User: The target is a DUF6894 domain-containing protein from Alphaproteobacteria: MPHFYFHIFNDQDTIDREGLELPDFAAARKTAVSEARILAGESIRRGHLNLGHRIDIEDDAGKITPVAFRDAFTIEG

The starting nanobody is: QVQLQESGGGLVQAGGSLRLSCAASGNIFGTSPVGWYRQAPGKEREFVAGIFLRITYYADSVKGRFTISRDNAKNTVYLQMNSLKPEDTAVYYCAAENVLTDDYYWGQGTQVTVSS

Backbone model:
């Protein structure tokens, strides 16, 4: 089963050295989107949102796929 | 399917400590946000602390006093509660969401009573 690491780059960097086994990249992306939404919600509660903050998904081959906060939700106005 | 079981509640004097445990019957905690919630008599259930992808979250009322942690090998999440106050008296519930399936799970609750 593929192994993925989730590195979080918001107001502080959190490097994931443990990782998770997930069935595929789609599952990894859904996991990262879910965390990004939680982190963005916390930032909004404090009056701030940096849409350039991100979670980097690293796979077994060392490939990095960023998930920016702006890509985790939609904004309507 | 997945069952959550809280333990560790009880009666404690103000200023004391308790450690709550939430054990899962399935391997869910690695990929799931897990949270502790509490409900005092006559009040709505409120968020206390959460953990997801190694990031911890705390309600302002418990920040600095409570610590959430995870032991993936035991499929268990802990809530270390220090410097307890009578206003912390409540039933504490563990909840988890499987973000891949959108399933949500709640435990039965464990009573924490803090005497003055």
């Amino acid at each position: 089963m593929p192994h993925f690491y989730f590195h979080i780059f918001n107001d502080q960097d959190t490097i994931d050295r443990e990782g998770l086994e997930l069935p595929d990249f789609a599952a990894a992306r859904k996991t990262a989107v879910s965390e990004a939404r939680i982190l963005a919600g916390e930032s909004i509660r404090r009056g701030h949102l940096n849409l350039g903050h991100r979670i980097d998904i690293e796979d077994d081959a060392g490939k990095i796929t960023p998930v920016a906060f702006r890509d985790a939700f939609t904004i309507e106005g | 399917q997945v069952q959550l079981q809280e333990s560790g509640g009880g009666l404690v004097q103000a200023g004391g400590s308790l450690r709550l445990s939430c054990a899962a019957s399935g391997n869910i905690f690695g990929t799931s946000p897990v949270g502790w919630y509490r409900q005092a008599p006559g009040k709505e259930r409120e968020f206390v602390a959460g953990i997801f992808l190694r990031i911890t979250y705390y309600a302002d009322s418990v920040k600095g006093r409570f610590t959430i942690s995870r032991d993936n090998a035991k499929n268990t999440v802990y809530l270390q509660m220090n410097s307890l106050k009578p206003e912390d008296t409540a039933v504490y519930y563990c909840a988890a969401e499987n973000v891949l399936t959108d399933d949500y799970y709640w435990g039965q609750g464990t009573q924490v009573t803090v005497s003055s």

Where do they meet?

Model: The site spans a helical stretch of the target from A27 to R46, strand residues F6 and I8, and loop residues from I15 to P23. The nanobody approaches mainly through CDR2 and CDR3. Numbering is sequential along each chain, not by an antibody scheme. Every structure and binding outcome here is a computational prediction, not a measurement.

User: In CDR2, the nanobody's Y57 hydrogen-bonds to the target's E35 and rests against I38, L39 and E42. Tighter or looser binding after Y57->Q?

Model: Looser, by prediction. The complex cannot be modelled with confidence, so the new contacts are unknown. Glutamine can hydrogen-bond, but it probably cannot replace a broad ring lying on the helix.

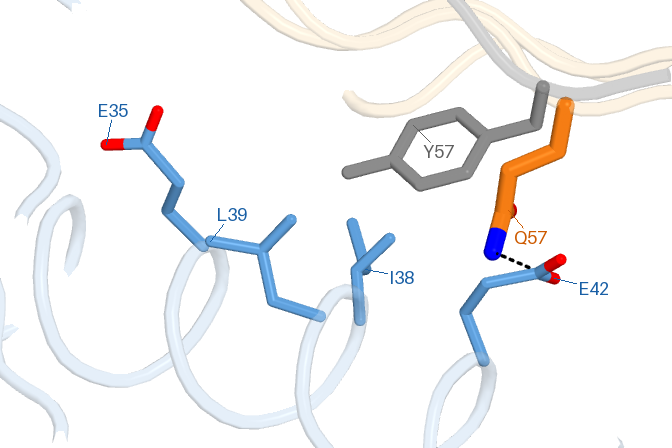
Y57->Q beside the target's E35, I38, L39 and E42, with the old side chain gray, the new one orange and target residues blue. Dashes in these pictures mark polar contacts in a single prediction; the text goes by what most predictions agree on, which may be fewer bonds.

User: L100 in CDR3 lies against the target's A27 and K30, with a backbone hydrogen bond to K30. Say whether L100->W raises binding.

Model: It doesn't; predicted binding falls sharply, and no reliable pose emerges. Tryptophan may be too bulky for the space leucine fills.

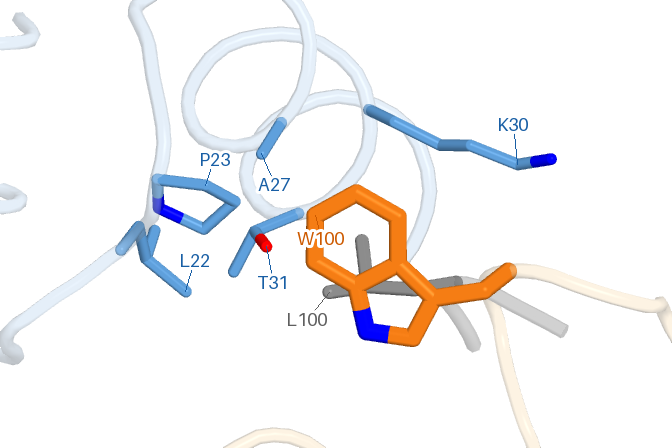
L100->W with the target's L22, P23, A27, K30 and T31.

User: The nanobody's T31, in CDR1, only grazes the target's L20 and L22. What's T31->R likely to do to binding?

Model: Likely nothing. Arginine reaches the backbone of the target's E21 with a hydrogen bond and leans on L22, but at the rim such contacts may only repay the cost of ordering a flexible side chain. The starting sequence remains the working design.

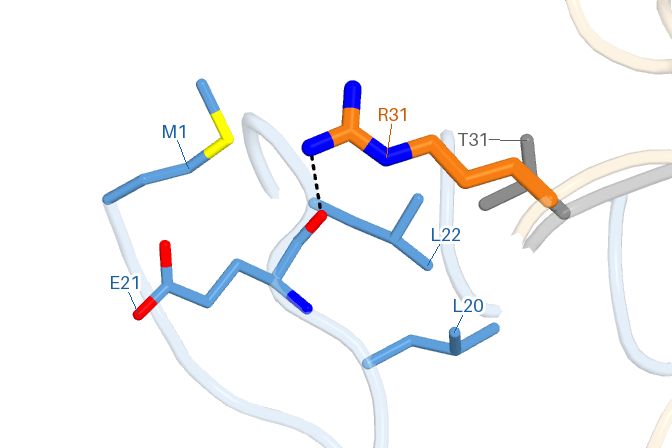
T31->R with the target's M1, L20, E21 and L22.

User: F52 in CDR2 sits on the target's S34, E35 and I38. Is the F52->I variant predicted to be the better binder here?

Model: No, predicted worse, and its placement is uncertain. Isoleucine is also hydrophobic, but a shorter, branched side chain probably covers this stretch of helix less well than a flat ring.

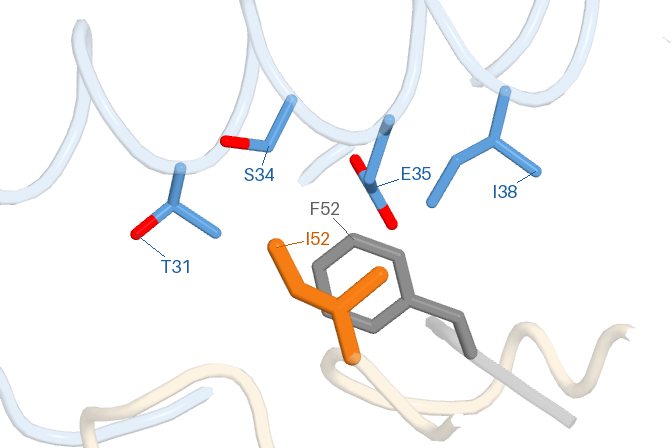
F52->I with the target's T31, S34, E35 and I38.

User: P33 in CDR1 touches the target's I38. Does P33->I strengthen or weaken the complex?

Model: It strengthens it greatly in the prediction, and this becomes the working design. Isoleucine touches the same I38, while CDR2 shifts: I55 gains the target's E35 and L39 and leaves T14, and L53 leaves the target's F6 and T31. Isoleucine may fit the nonpolar I38 more snugly, or removing proline's backbone constraint may let the loops settle.

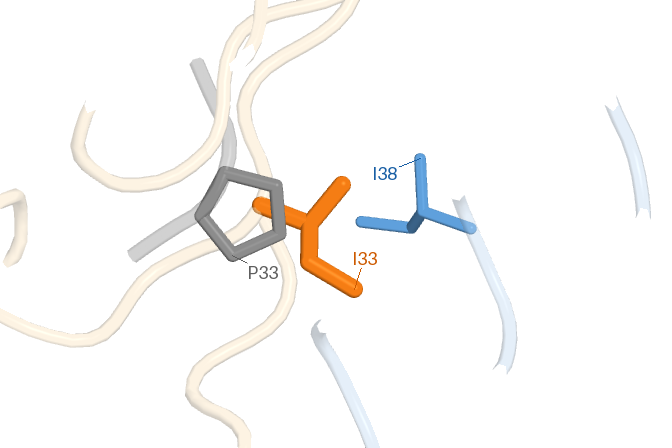
P33->I with the target's I38.

User: In this working design, Y57 contacts the target's I38 and E42. Can Y57->F be regarded as beneficial for engaging the target?

Model: No, it is predicted to be inconsequential, so tyrosine stays. Phenylalanine keeps the same contacts. Together with the glutamine result, this suggests that the ring matters and the hydroxyl is dispensable here.

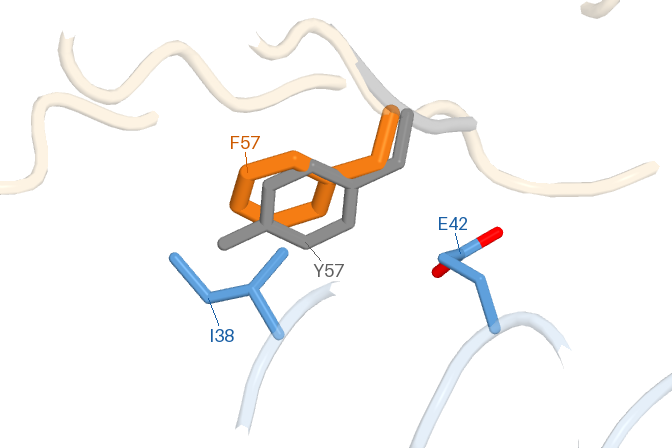
Y57->F with the target's I38 and E42.

User: R54 in CDR2 lies against the target's D16 and forms a salt bridge with it. Tighter or looser after R54->I?

Model: Looser, in the model. Isoleucine touches the target's T14 and D16 but cannot pair with the charge. L53 and Y57 pick up some packing, while I55 loses the target's E35 and L39, and the framework's D60 loses its salt bridge to the target's R45. A purely nonpolar side chain probably suits this acidic loop poorly.

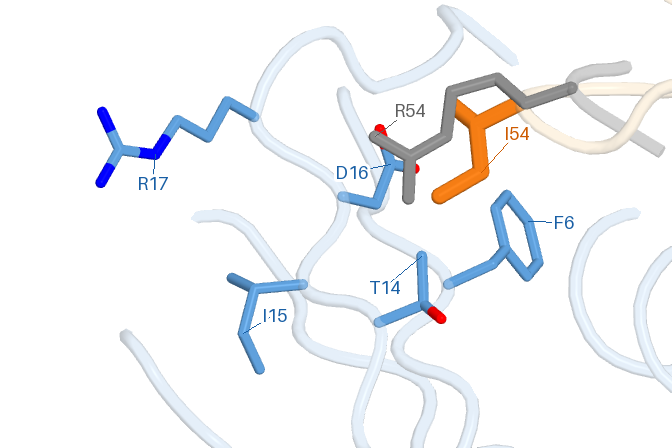
R54->I with the target's F6, T14, I15, D16 and R17.

User: Starting again from R54 and its salt bridge to the target's D16, say whether R54->Q raises binding.

Model: It doesn't; predicted binding is flat, and arginine stays. Glutamine hydrogen-bonds to the backbone of the target's F6 and contacts I8 and D16, with some packing reshuffled elsewhere. Those polar and packing contacts seem to offset the lost salt bridge, so charge is not essential here.

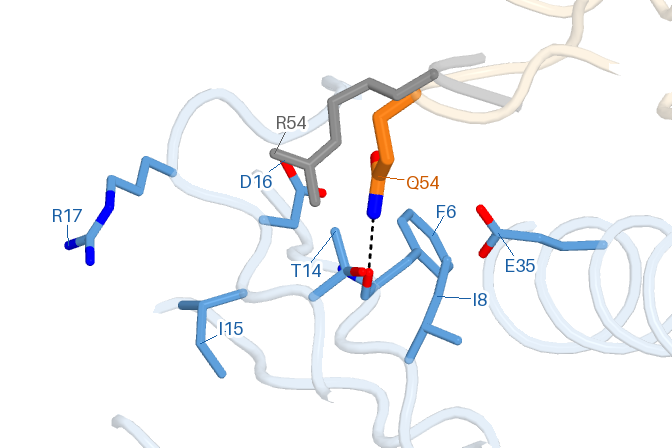
R54->Q with the target's F6, I8, T14, I15, D16, R17 and E35.

User: Next door, L53 rests against the target's E35. What's L53->R likely to do to binding?

Model: Likely enhance it, and the working design now carries I33 and R53. Arginine forms salt bridges with the target's D16 and E35 and a hydrogen bond to the backbone of G19, while the nanobody's R54 gains contact with the target's I8. A long cationic side chain plausibly suits the gap between the acidic loop and helix residues, whose charges leucine cannot satisfy.

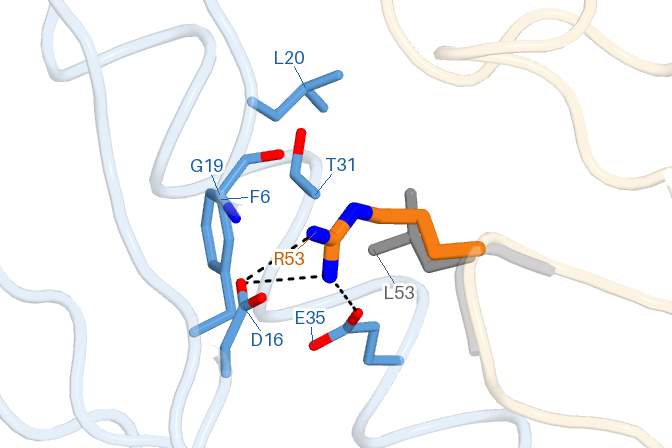
L53->R with the target's F6, D16, G19, L20, T31 and E35.

User: I33 still touches the target's I38. With R53 in place, is the I33->P reversion predicted to be the better binder?

Model: No, predicted much worse. Proline still reaches I38, and the nanobody's F52 loses contact with the target's T31. That small difference hardly explains so large a drop, but the preference for isoleucine holds with either residue at 53.

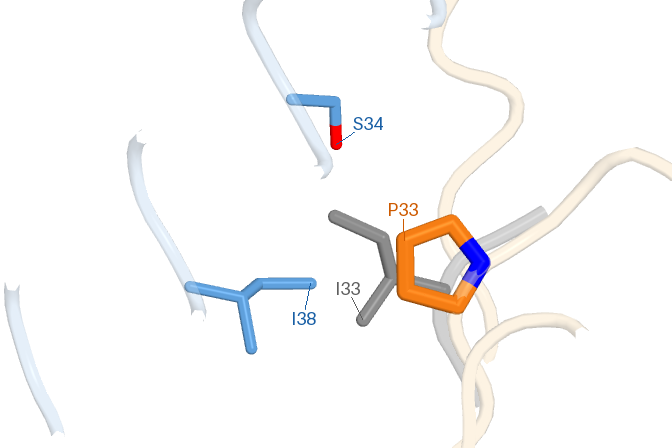
I33->P with the target's S34 and I38.

User: V99 in CDR3 lies on the target's S34. Does V99->D strengthen or weaken the complex?

Model: It weakens the modelled complex. Aspartate hydrogen-bonds to the target's S34 and makes a backbone hydrogen bond with K30. The nanobody's D102 gains a salt bridge to that lysine, and L100 gains the target's L22 but loses its own bond to K30. Stripping water from a carboxylate may cost more than the new contacts return.

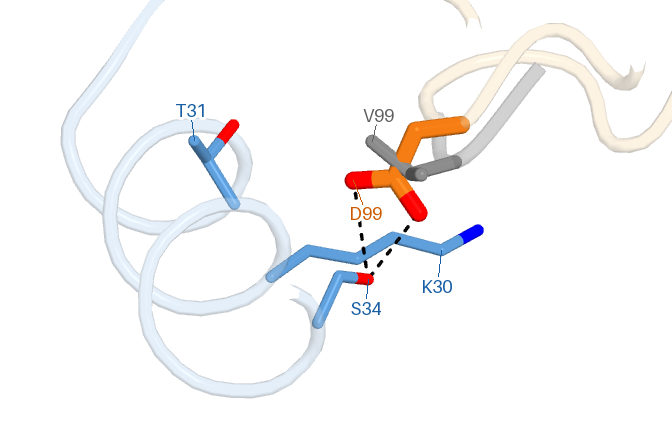
V99->D with the target's K30, T31 and S34.

User: A59, at the end of CDR2, just brushes the target's R45. Can A59->R be regarded as beneficial?

Model: No, it is inconsequential in the prediction, and alanine stays. Arginine makes no lasting contact with the target and probably points into solvent.

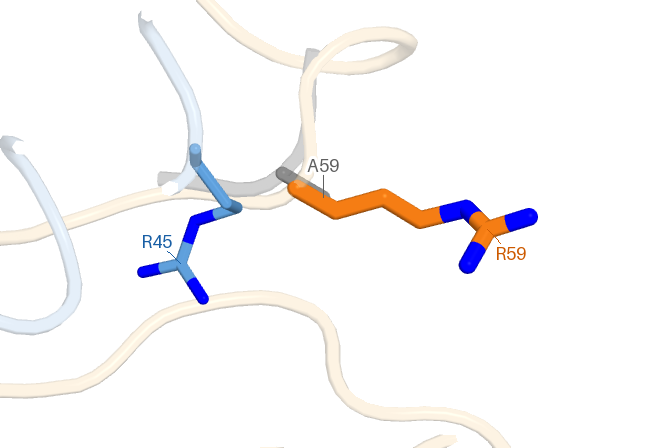
A59->R with the target's R45.

User: Back at the nanobody's T31, which skims the target's L20 and L22: tighter or looser after T31->I?

Model: Neither, really, as predicted, so threonine is kept. Isoleucine makes the same glancing contact. With arginine also neutral, this position appears too peripheral to matter much.

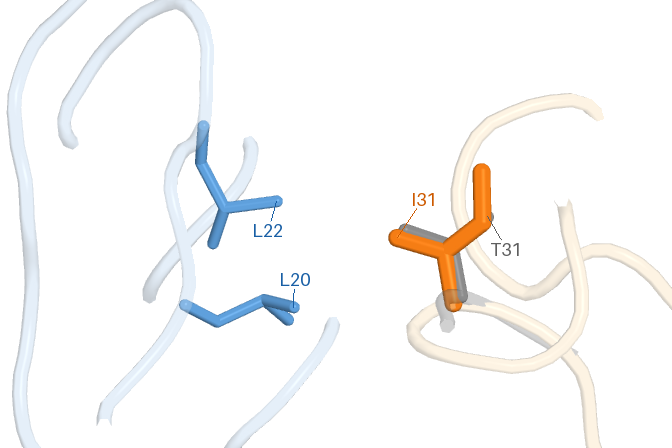
T31->I with the target's L20 and L22.

User: I33 sits against the target's I38. Say whether I33->R raises binding.

Model: It doesn't; it lowers predicted binding. Arginine also touches I38, so the contacts alone do not separate them. A charged, flexible side chain is probably a poorer partner for that nonpolar residue, and lacking proline's constraint is apparently not enough to match isoleucine.

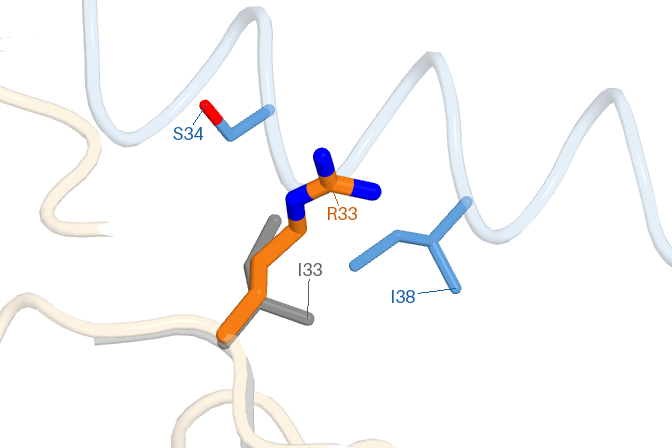
I33->R with the target's S34 and I38.

User: With R53 beside it, R54 now hydrogen-bonds to the backbone of the target's F6, contacts I8 and D16, and forms a salt bridge with E35. What's R54->K likely to do?

Model: Likely enhance binding, so K54 joins I33 and R53 in the working design. Lysine keeps just a salt bridge to the target's D16, and the nanobody's R53 gains packing on the target's F6. The slimmer cation may leave its neighbour more room while still suiting the acidic loop.

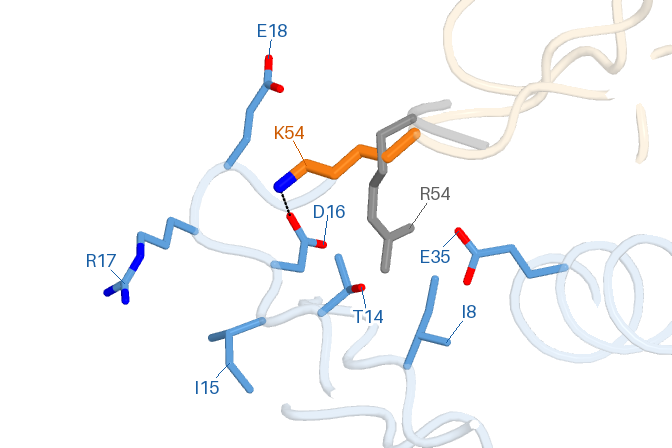
R54->K with the target's I8, T14, I15, D16, R17, E18 and E35.

User: D103 in CDR3 has no stable contact with the target. Is the D103->E variant predicted to be the better binder?

Model: No, predicted comparable, and aspartate stays. Glutamate keeps the charge and likewise finds no partner on the target.

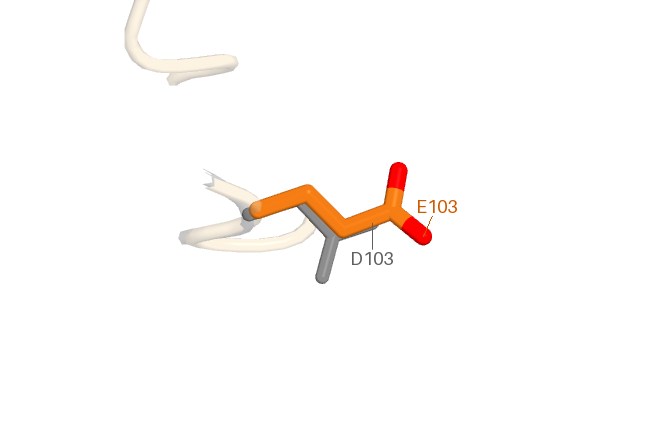
D103->E, with no target residue close enough to be drawn.

User: I55 in CDR2 nestles against the target's I8, E35 and L39. Does I55->Y strengthen or weaken the complex?

Model: It weakens it severely in the prediction, leaving no trustworthy pose. Isoleucine fits between the target's strand and helix, where a long, rigid ring probably has no room.

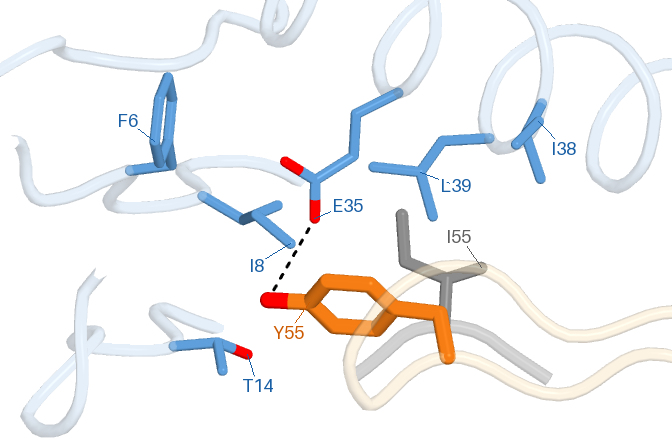
I55->Y with the target's F6, I8, T14, E35, I38 and L39.

User: R53 now lies against the target's F6, L20 and E35, with salt bridges to D16 and E35. Can R53->S be regarded as beneficial?

Model: No, it is predicted to be detrimental. Serine touches and hydrogen-bonds to the target's E35, but the salt bridges and the packing on F6 and L20 disappear. Along with the leucine comparison, this suggests that the position benefits from reach and positive charge.

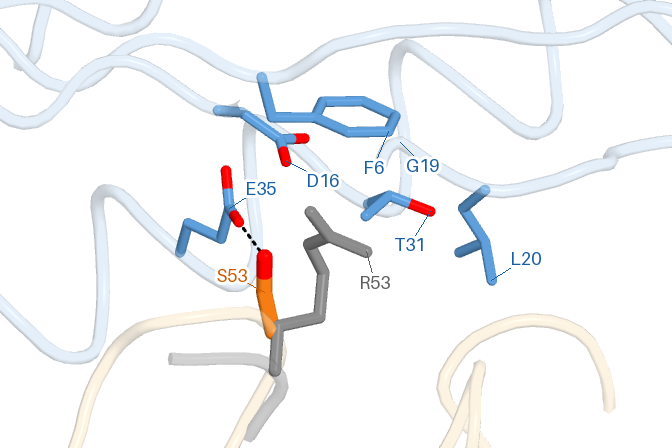
R53->S with the target's F6, D16, G19, L20, T31 and E35.

User: Which design comes out best overall?

Model: The one carrying P33->I/L53->R/R54->K, which has a confidently modelled interface and is predicted to bind far better than the start: QVQLQESGGGLVQAGGSLRLSCAASGNIFGTSIVGWYRQAPGKEREFVAGIFRKITYYADSVKGRFTISRDNAKNTVYLQMNSLKPEDTAVYYCAAENVLTDDYYWGQGTQVTVSS

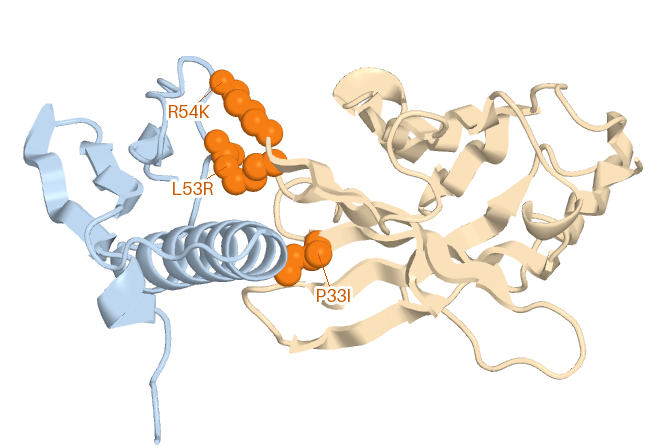
The whole final complex, with the target pale blue, the nanobody pale orange and the side chains that differ from the start as orange spheres.

User: What does this target want from a binder?

Model: The predictions favor nonpolar cover for its helix and positive charge for its acidic patch. On the nanobody, that means isoleucine at 33 against the target's I38, flanked by aromatic rings: phenylalanine at 52, and tyrosine or phenylalanine at 57. Isoleucine at 55 fits between the target's I8 and L39. In CDR3, valine at 99 and leucine at 100 suit the surface around the target's A27, K30 and S34.

For the target's D16 and E35, the predictions favor arginine at 53, spanning both, with lysine at 54 paired to D16. The nanobody's positions 31, 59 and 103 seem indifferent to the substitutions tried.

They disfavor large rings at 55 and 100, the tested replacements that remove the ring at 52 or 57, proline or arginine at 33, serine at 53, isoleucine at 54 and aspartate at 99. Extra polar contacts alone do not ensure better predicted binding; the side chain also has to fit its surroundings.